The target was an aldo/keto reductase family protein from bacteria.

Target sequence: MVQYPHFTAVQQELSVFWDGPEVLDLCAKDNLASLNRSPLAMGMLTGKFTNGSHLPDTDVRGAGHSWVRFFEIGKPRPEMLARVATIRDLLTSDGRTPAQGALGWLLARSPFTLPIPGFKSEAQVRDNLGALQFGPLSQHVVQEIEELLVESDTMLP

Starting binder: NEKEKEEEIIAILFVEFFKKRFDRIKKNFKSPEQIKRFRKAFFSALKYYLEENGLPTDFLFFFF

Backbone model:
Amino acid sequence: MVQYPHFTAVQQELSVFWDGPEVLDLCAKDNLASLNRSPLAMGMLTGKFTNGSHLPDTDVRGAGHSWVRFFEIGKPRPEMLARVATIRDLLTSDGRTPAQGALGWLLARSPFTLPIPGFKSEAQVRDNLGALQFGPLSQHVVQEIEELLVESDTMLP
Amino acid sequence: NEKEKEEEIIAILFVEFFKKRFDRIKKNFKSPEQIKRFRKAFFSALKYYLEENGLPTDFLFFFF
Repeated sequence: MVQYPHFTAVQQELSVFWDGPEVLDLCAKDNLASLNRSPLAMGMLTGKFTNGSHLPDTDVRGAGHSWVRFFEIGKPRPEMLARVATIRDLLTSDGRTPAQGALGWLLARSPFTLPIPGFKSEAQVRDNLGALQFGPLSQHVVQEIEELLVESDTMLP
Repeated sequence: NEKEKEEEIIAILFVEFFKKRFDRIKKNFKSPEQIKRFRKAFFSALKYYLEENGLPTDFLFFFF
């Protein structure tokens, strides 16, 4: 199920690494909720991956989707790891975890965002709830993240 | 059992996340009909995601 009836919500991939300004503008214009898949960029924004990390090949089956954006043959792309490292201090401002910062970006990005983070463990879900306690990242932090990502990587669209 | 209790806790916490954000988003809607339609779509999405992950859905009615 990808779309909701009566055009009250739109489902899209959205994260600090995959912004969707056109869809978010539509949501603001028409008062639609943006249900956001992959808000943690397939886990990249949790900070758990390193250059030595390797996902099973089954995780990349059906490549041409979000997975290939962040991984090549089960290995995290070095440029994505560099982007995480570049913004990590901003994501973890005020004592947030990286995941909480990444969710805080979505909360700040638009008043219509509704992230769909992972929920396979109690620890993960409690960490996600903590993001709501911290609330949105400040606009200053959001702007710094955007500026750093533009400066460090002009090769990404 | 312990697995079923953990799954119930996970499901409840997941819905709590969505409910808190839902309550924040609905302040941006202009009409009760728009809120009603959004609530219906939101309930359907939550049920879908819980079922896809093998988590219980019985408690959703209590939250909405």

All structures and mutation effects described here came from computation, and none was measured by experiment.

The first candidate, p.Gln34Arg in the binder's second helix, was predicted to be deleterious. Gln34 formed a hydrogen bond to the backbone of target Asn31, and arginine kept it while also reaching the backbone of target Asp30. These contacts did not explain the setback, and the starting design remained the incumbent.

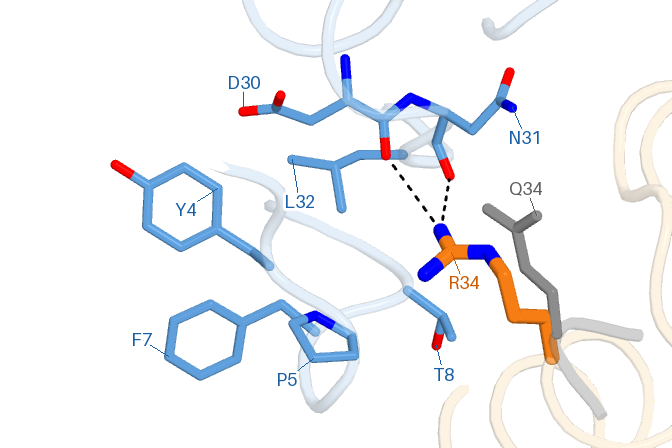
The p.Gln34Arg site, with the old side chain in gray, the new one in orange and target residues, including Asp30 and Asn31, in blue. Throughout, dashed lines are the polar contacts of just the one model drawn; a bond that most other predictions lack is treated as absent in the text.

In the loop between the binder's helices, p.Phe29Leu was predicted to be strongly deleterious. Phe29 rested against target Asn31, whereas the leucine could not be placed reliably. The broad aromatic ring may have helped seat the loop, though the uncertain structure left this tentative.

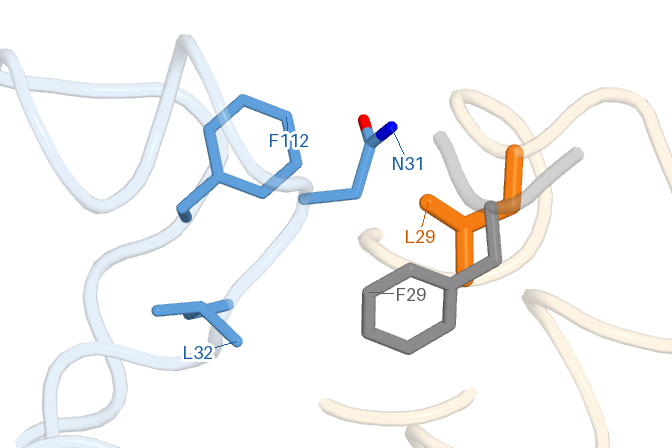
Mutation p.Phe29Leu beside target Asn31, Leu32 and Phe112.

The prediction for p.Lys20Arg, in the first helix, was neutral. Both side chains lay against target Leu132, probably because each offers a hydrocarbon stem beneath its positive charge. The incumbent kept its lysine.

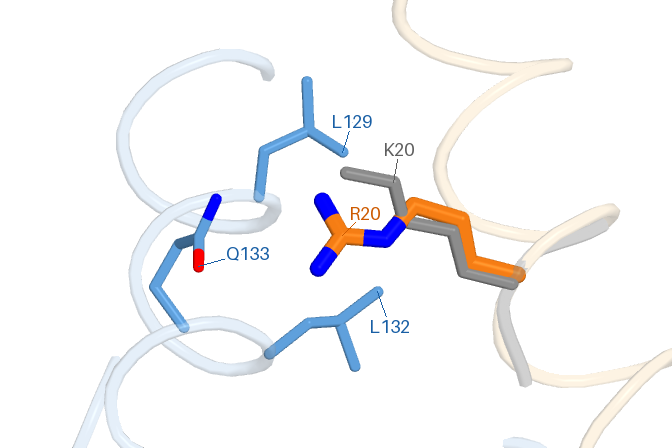
Mutation p.Lys20Arg with target Leu129, Leu132 and Gln133.

One turn earlier in that helix, p.Phe17Tyr was predicted to be beneficial. Phe17 sat among target Pro117, Asn128, Leu129 and Leu132. Tyrosine preserved those contacts, touched target Pro115 and formed a hydrogen bond to its backbone. The added hydroxyl probably supplied a polar anchor without sacrificing the ring's fit. Elsewhere, binder Arg21 gained contact with target Leu132 and binder Arg37 a backbone hydrogen bond with target Thr8, while binder Phe42 lost target Leu114. This candidate became the incumbent.

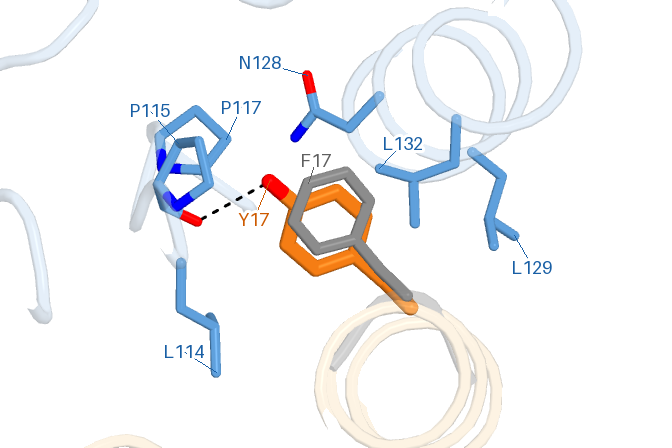
Mutation p.Phe17Tyr among target Pro115, Pro117, Asn128, Leu129 and Leu132.

Also in the first helix, p.Arg21Met had a deleterious predicted effect. Methionine retained the arginine's contacts with target Leu107, Leu114 and Leu132, but could not reproduce its hydrogen bonds to the backbone of target Ser110 and to the backbone and side chain of target Thr113. Other contacts shifted too, but the likeliest reading was that this site needed a polar tip as well as a nonpolar stem. Arg21 stayed.

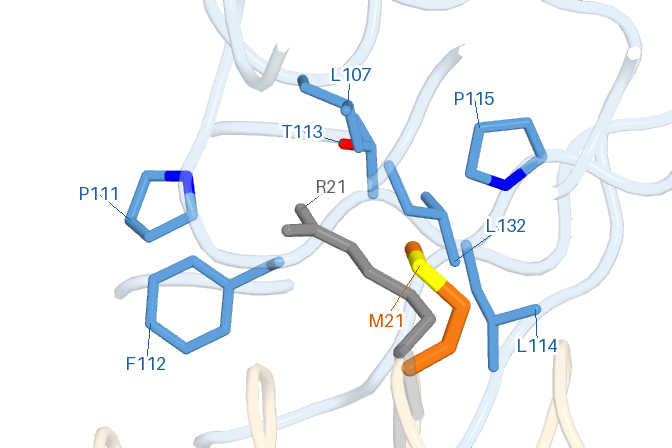
Mutation p.Arg21Met near target Leu107, Thr113, Leu114 and Leu132.

Near the binder's amino terminus, p.Glu6Asp was predicted to be neutral and was not adopted. Glu6 only grazed target Glu122, and the shorter aspartate made no lasting contact. With the charge unchanged, there was apparently little to gain or lose.

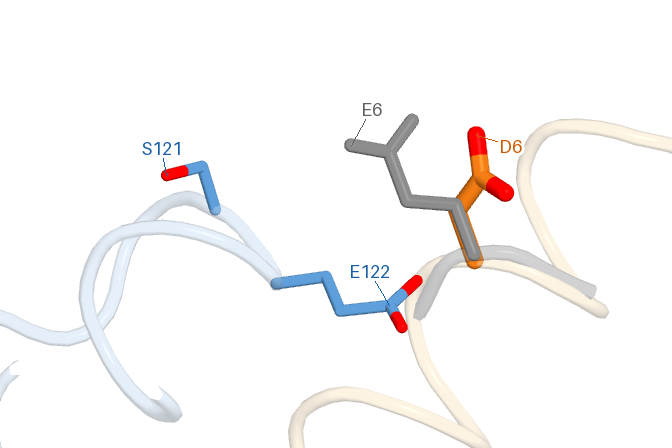
Mutation p.Glu6Asp beside target Ser121 and Glu122.

The next candidate carried p.Phe38Val in the second helix, and its predicted effect was beneficial. Phe38 had leaned on target Ala33, while valine merely brushed target Thr8 and Ala33. One turn along, however, binder Phe42 gained contacts with target Ala33, Leu35 and Leu114, suggesting that removing one bulky ring let a neighbor settle onto the hydrophobic surface. Although binder Arg37 lost its backbone hydrogen bond with target Thr8, Val38 joined Tyr17 in the incumbent.

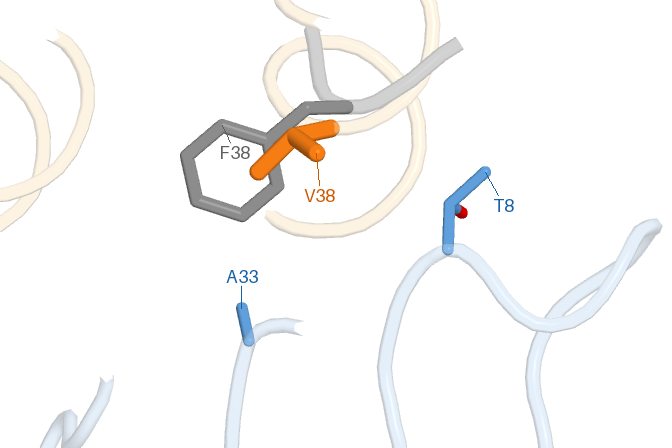
Mutation p.Phe38Val with target Thr8 and Ala33.

At the end of the second helix, p.Asn53Gln was predicted to be neutral. Glutamine kept the asparagine's contact with target Phe119 and extended to target Lys120. Binder Tyr49 also came to rest against target Gln11, and binder Glu52 formed a salt bridge with target Arg37. The extra contacts brought no clear benefit, perhaps because polar groups must give up water to make them, and the incumbent stood.

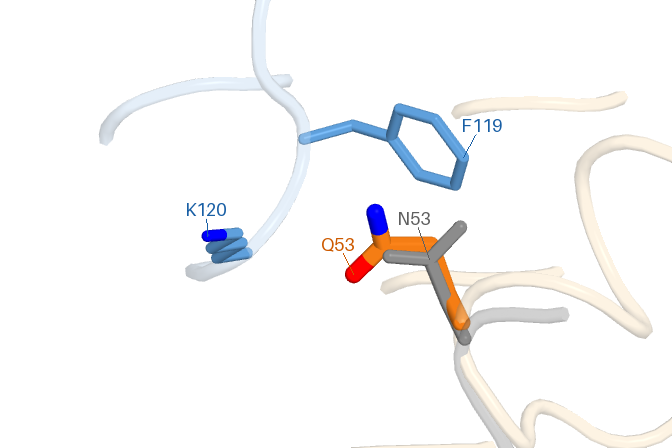
Mutation p.Asn53Gln beside target Phe119 and Lys120.

For p.Leu13Arg, in the first helix, the prediction was strongly deleterious. Leu13 fitted against Val125, Arg126 and Leu129 on a target helix, whereas arginine only skimmed target Glu122, Val125 and Leu129. Binder Tyr17 also lost its close fit against target Pro115, as did binder Phe42 against target Ala33. A positive charge probably suited neither the hydrophobic patch nor the neighboring target Arg126, and leucine was retained.

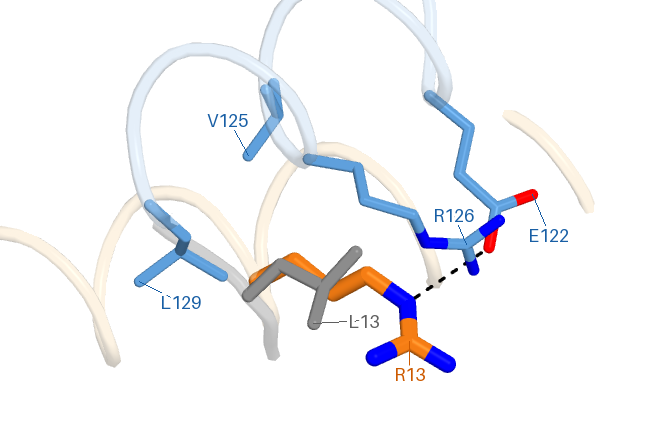
Mutation p.Leu13Arg facing target Glu122, Val125, Arg126 and Leu129.

Mutation p.Leu50Phe, in the second helix, was predicted to be strongly deleterious and was dropped. Neither residue made persistent contact with the target, so any explanation was indirect. Binder Tyr49 lost a hydrogen bond to target Gln11, while binder Phe14 gained contact with target Val125. The larger ring may have disturbed the way the binder's own helices fitted together.

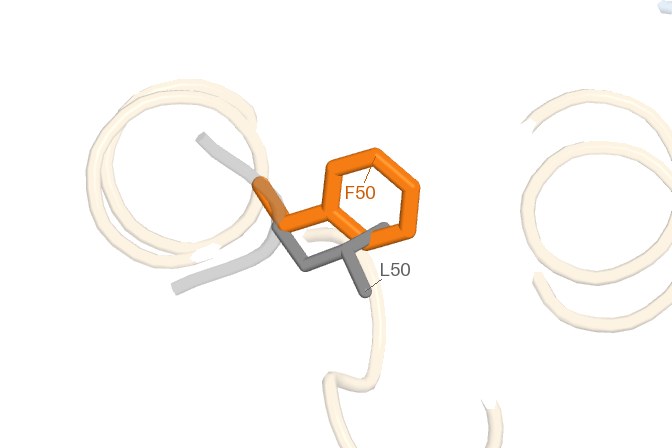
Mutation p.Leu50Phe, with no target residue close enough to be drawn.

Earlier in the same helix, p.Phe42Leu gave a neutral prediction. Phe42 spanned target Ala33, Leu35 and Leu114, of which leucine reached only Leu114. Some nonpolar contacts disappeared elsewhere, while binder Asn28 and Lys30 gained backbone hydrogen bonds with target Asn31. A smaller hydrophobic residue thus seemed tolerable, but it did not displace the incumbent.

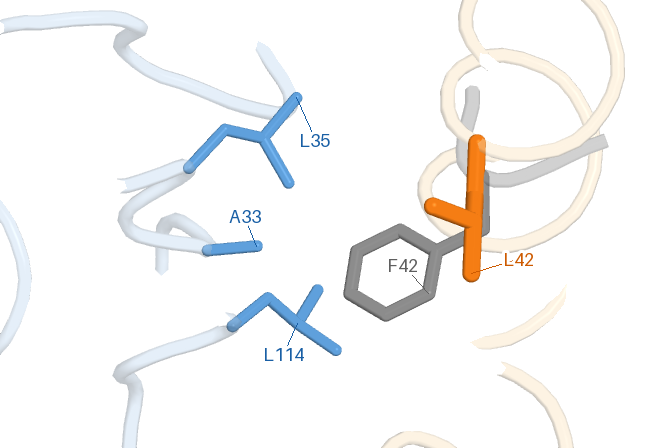
Mutation p.Phe42Leu with target Ala33, Leu35 and Leu114.

The candidate with p.Ile9Leu, in the first helix, was predicted to be neutral. Isoleucine and leucine both rested on target Glu122, so the position of the side chain's branch appeared to matter little. Ile9 remained.

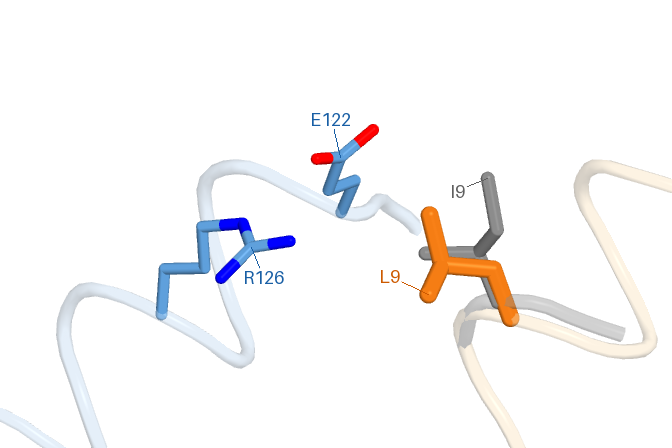
Mutation p.Ile9Leu near target Glu122 and Arg126.

The reversion p.Tyr17Phe was predicted to be deleterious. Phenylalanine touched the same target residues as tyrosine and added target Leu103, but it had no hydroxyl to bond with the backbone of target Pro115. The exchange had now favored tyrosine in both directions, strengthening the inference that this hydrogen bond mattered. Tyr17 was kept.

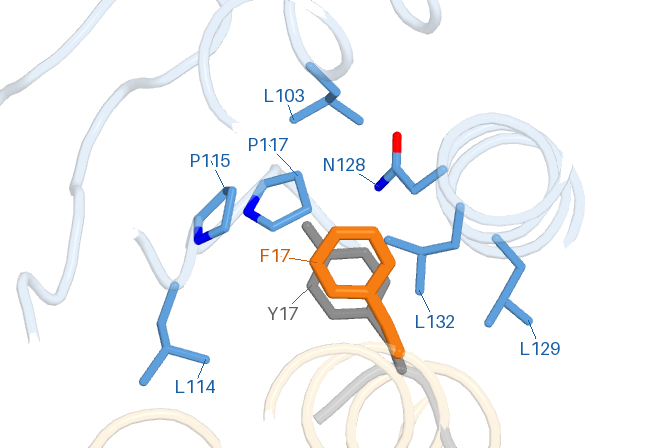
Mutation p.Tyr17Phe among target Leu103, Pro115, Pro117, Asn128, Leu129 and Leu132.

Back in the second helix, p.Phe42Arg had a strongly deleterious predicted effect and was discarded. The contacts with target Ala33, Leu35 and Leu114 vanished, leaving only a glancing touch on target Phe112. Since leucine had been tolerated here, the requirement appeared to be nonpolar character more than an aromatic ring.

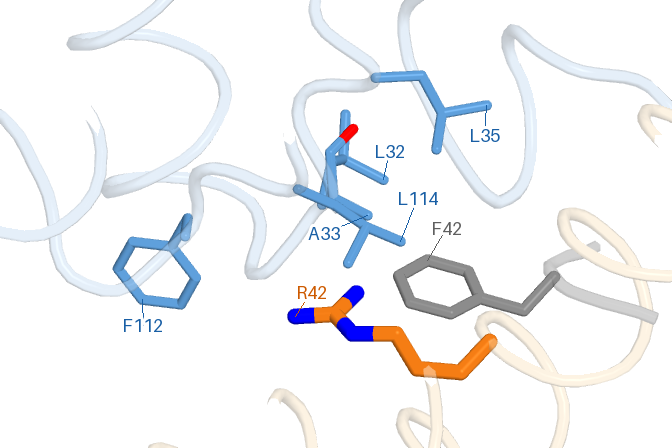
Mutation p.Phe42Arg with target Ala33, Leu35, Phe112 and Leu114.

Late in the first helix, p.Arg24Gln was predicted to be beneficial. Arg24 had no stable partner on the target, whereas glutamine formed a hydrogen bond to the backbone of target Leu132, which its shorter, uncharged side chain may have been better placed to meet. Binder Phe42 lost target Ala33, and binder Asn28 and Lys30 gained backbone hydrogen bonds with target Asn31. Those bonds had also appeared in neutral and deleterious candidates, so they were unlikely to explain the gain alone. Gln24 was carried into the incumbent.

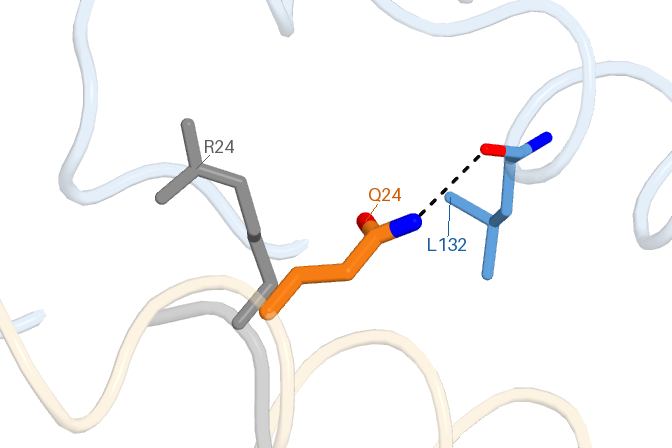
Mutation p.Arg24Gln beside target Leu132.

A charge reversal in the second helix, p.Glu51Lys, was predicted to be deleterious. Neither side chain engaged the target consistently. Among shifts elsewhere, some nonpolar contacts were gained, but the hydrogen bonds from binder Gln24 to target Leu132 and from binder Asn28 to target Asn31 were lost. The contacts did not reveal how the mutation caused this, and Glu51 stayed.

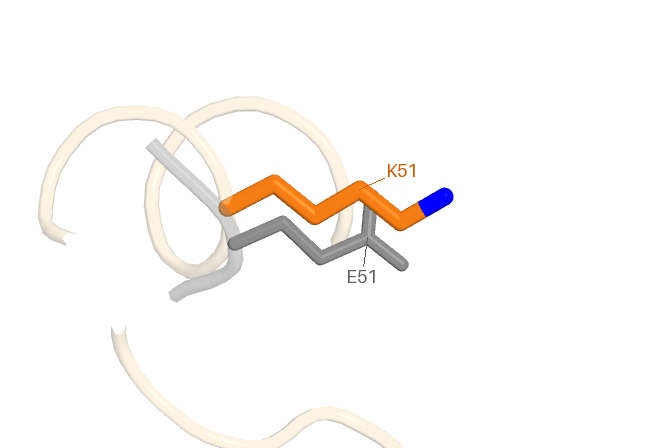
Mutation p.Glu51Lys, with no target residue near enough to appear.

With p.Ile25Met, in the first helix, the predicted effect was neutral. Ile25 touched target Phe112, and the longer methionine also reached target Ala33, Thr113 and Leu114. Meanwhile, a hydrogen bond to the backbone of target Pro111 passed from binder Asn28 to binder Arg21. The cost of ordering a flexible side chain may have offset its wider reach, and the incumbent was unchanged.

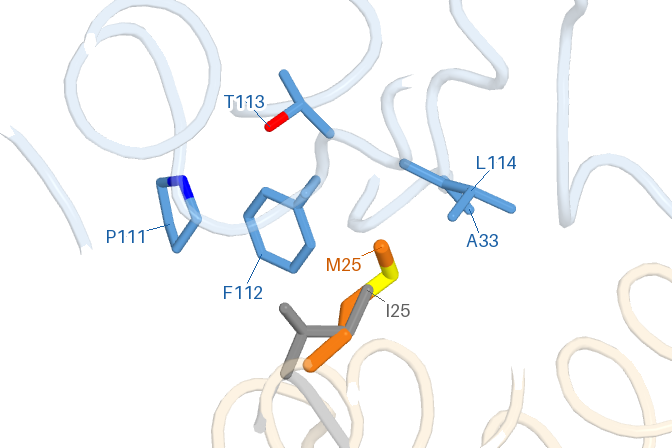
Mutation p.Ile25Met among target Ala33, Pro111, Phe112, Thr113 and Leu114.

The best design overall was p.Phe17Tyr/p.Arg24Gln/p.Phe38Val. Together these mutations were predicted to be strongly beneficial relative to the start, and the interface was modelled with confidence.

Final binder: NEKEKEEEIIAILFVEYFKKRFDQIKKNFKSPEQIKRVRKAFFSALKYYLEENGLPTDFLFFFF

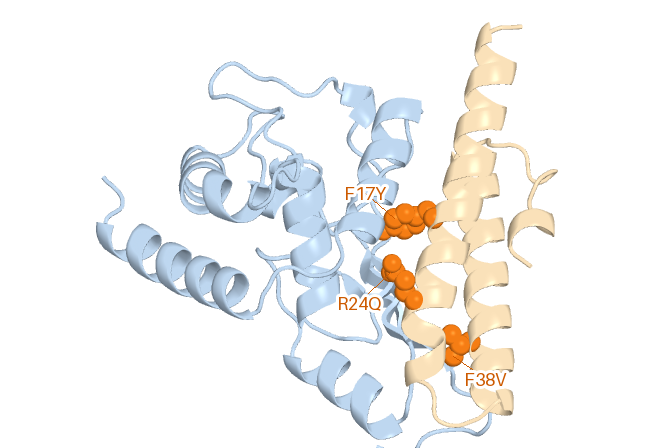
The whole final complex, with the target in pale blue, the binder in pale orange and binder Tyr17, Gln24 and Val38 as orange spheres.

The predictions favored a binder whose first helix carried most of the interface, combining hydrophobic contact with hydrogen bonds to the target's backbone. At binder position 13 they preferred leucine, against target Val125 and Leu129. They favored tyrosine at 17 to bond with target Pro115, arginine at 21 to lie along the target's leucines and bond with its Thr113, and glutamine at 24 to reach target Leu132. Binder Ile10, Phe14, Phe18 and Tyr49 covered the surface around target Ile116 and Phe119, although no candidate tested them.

Beyond that helix, the predictions favored phenylalanine over leucine at binder position 29, the smaller valine at 38, and a hydrophobic residue, either phenylalanine or leucine, at 42. They argued against arginine at the nonpolar positions 13 and 42, against removing the hydrogen-bonding groups at 17 and 21, and against phenylalanine at 50 or lysine at 51, even though neither held a contact with the target. Conservative exchanges at binder positions 6, 9, 20, 25 and 53 made little predicted difference, even where they added contacts.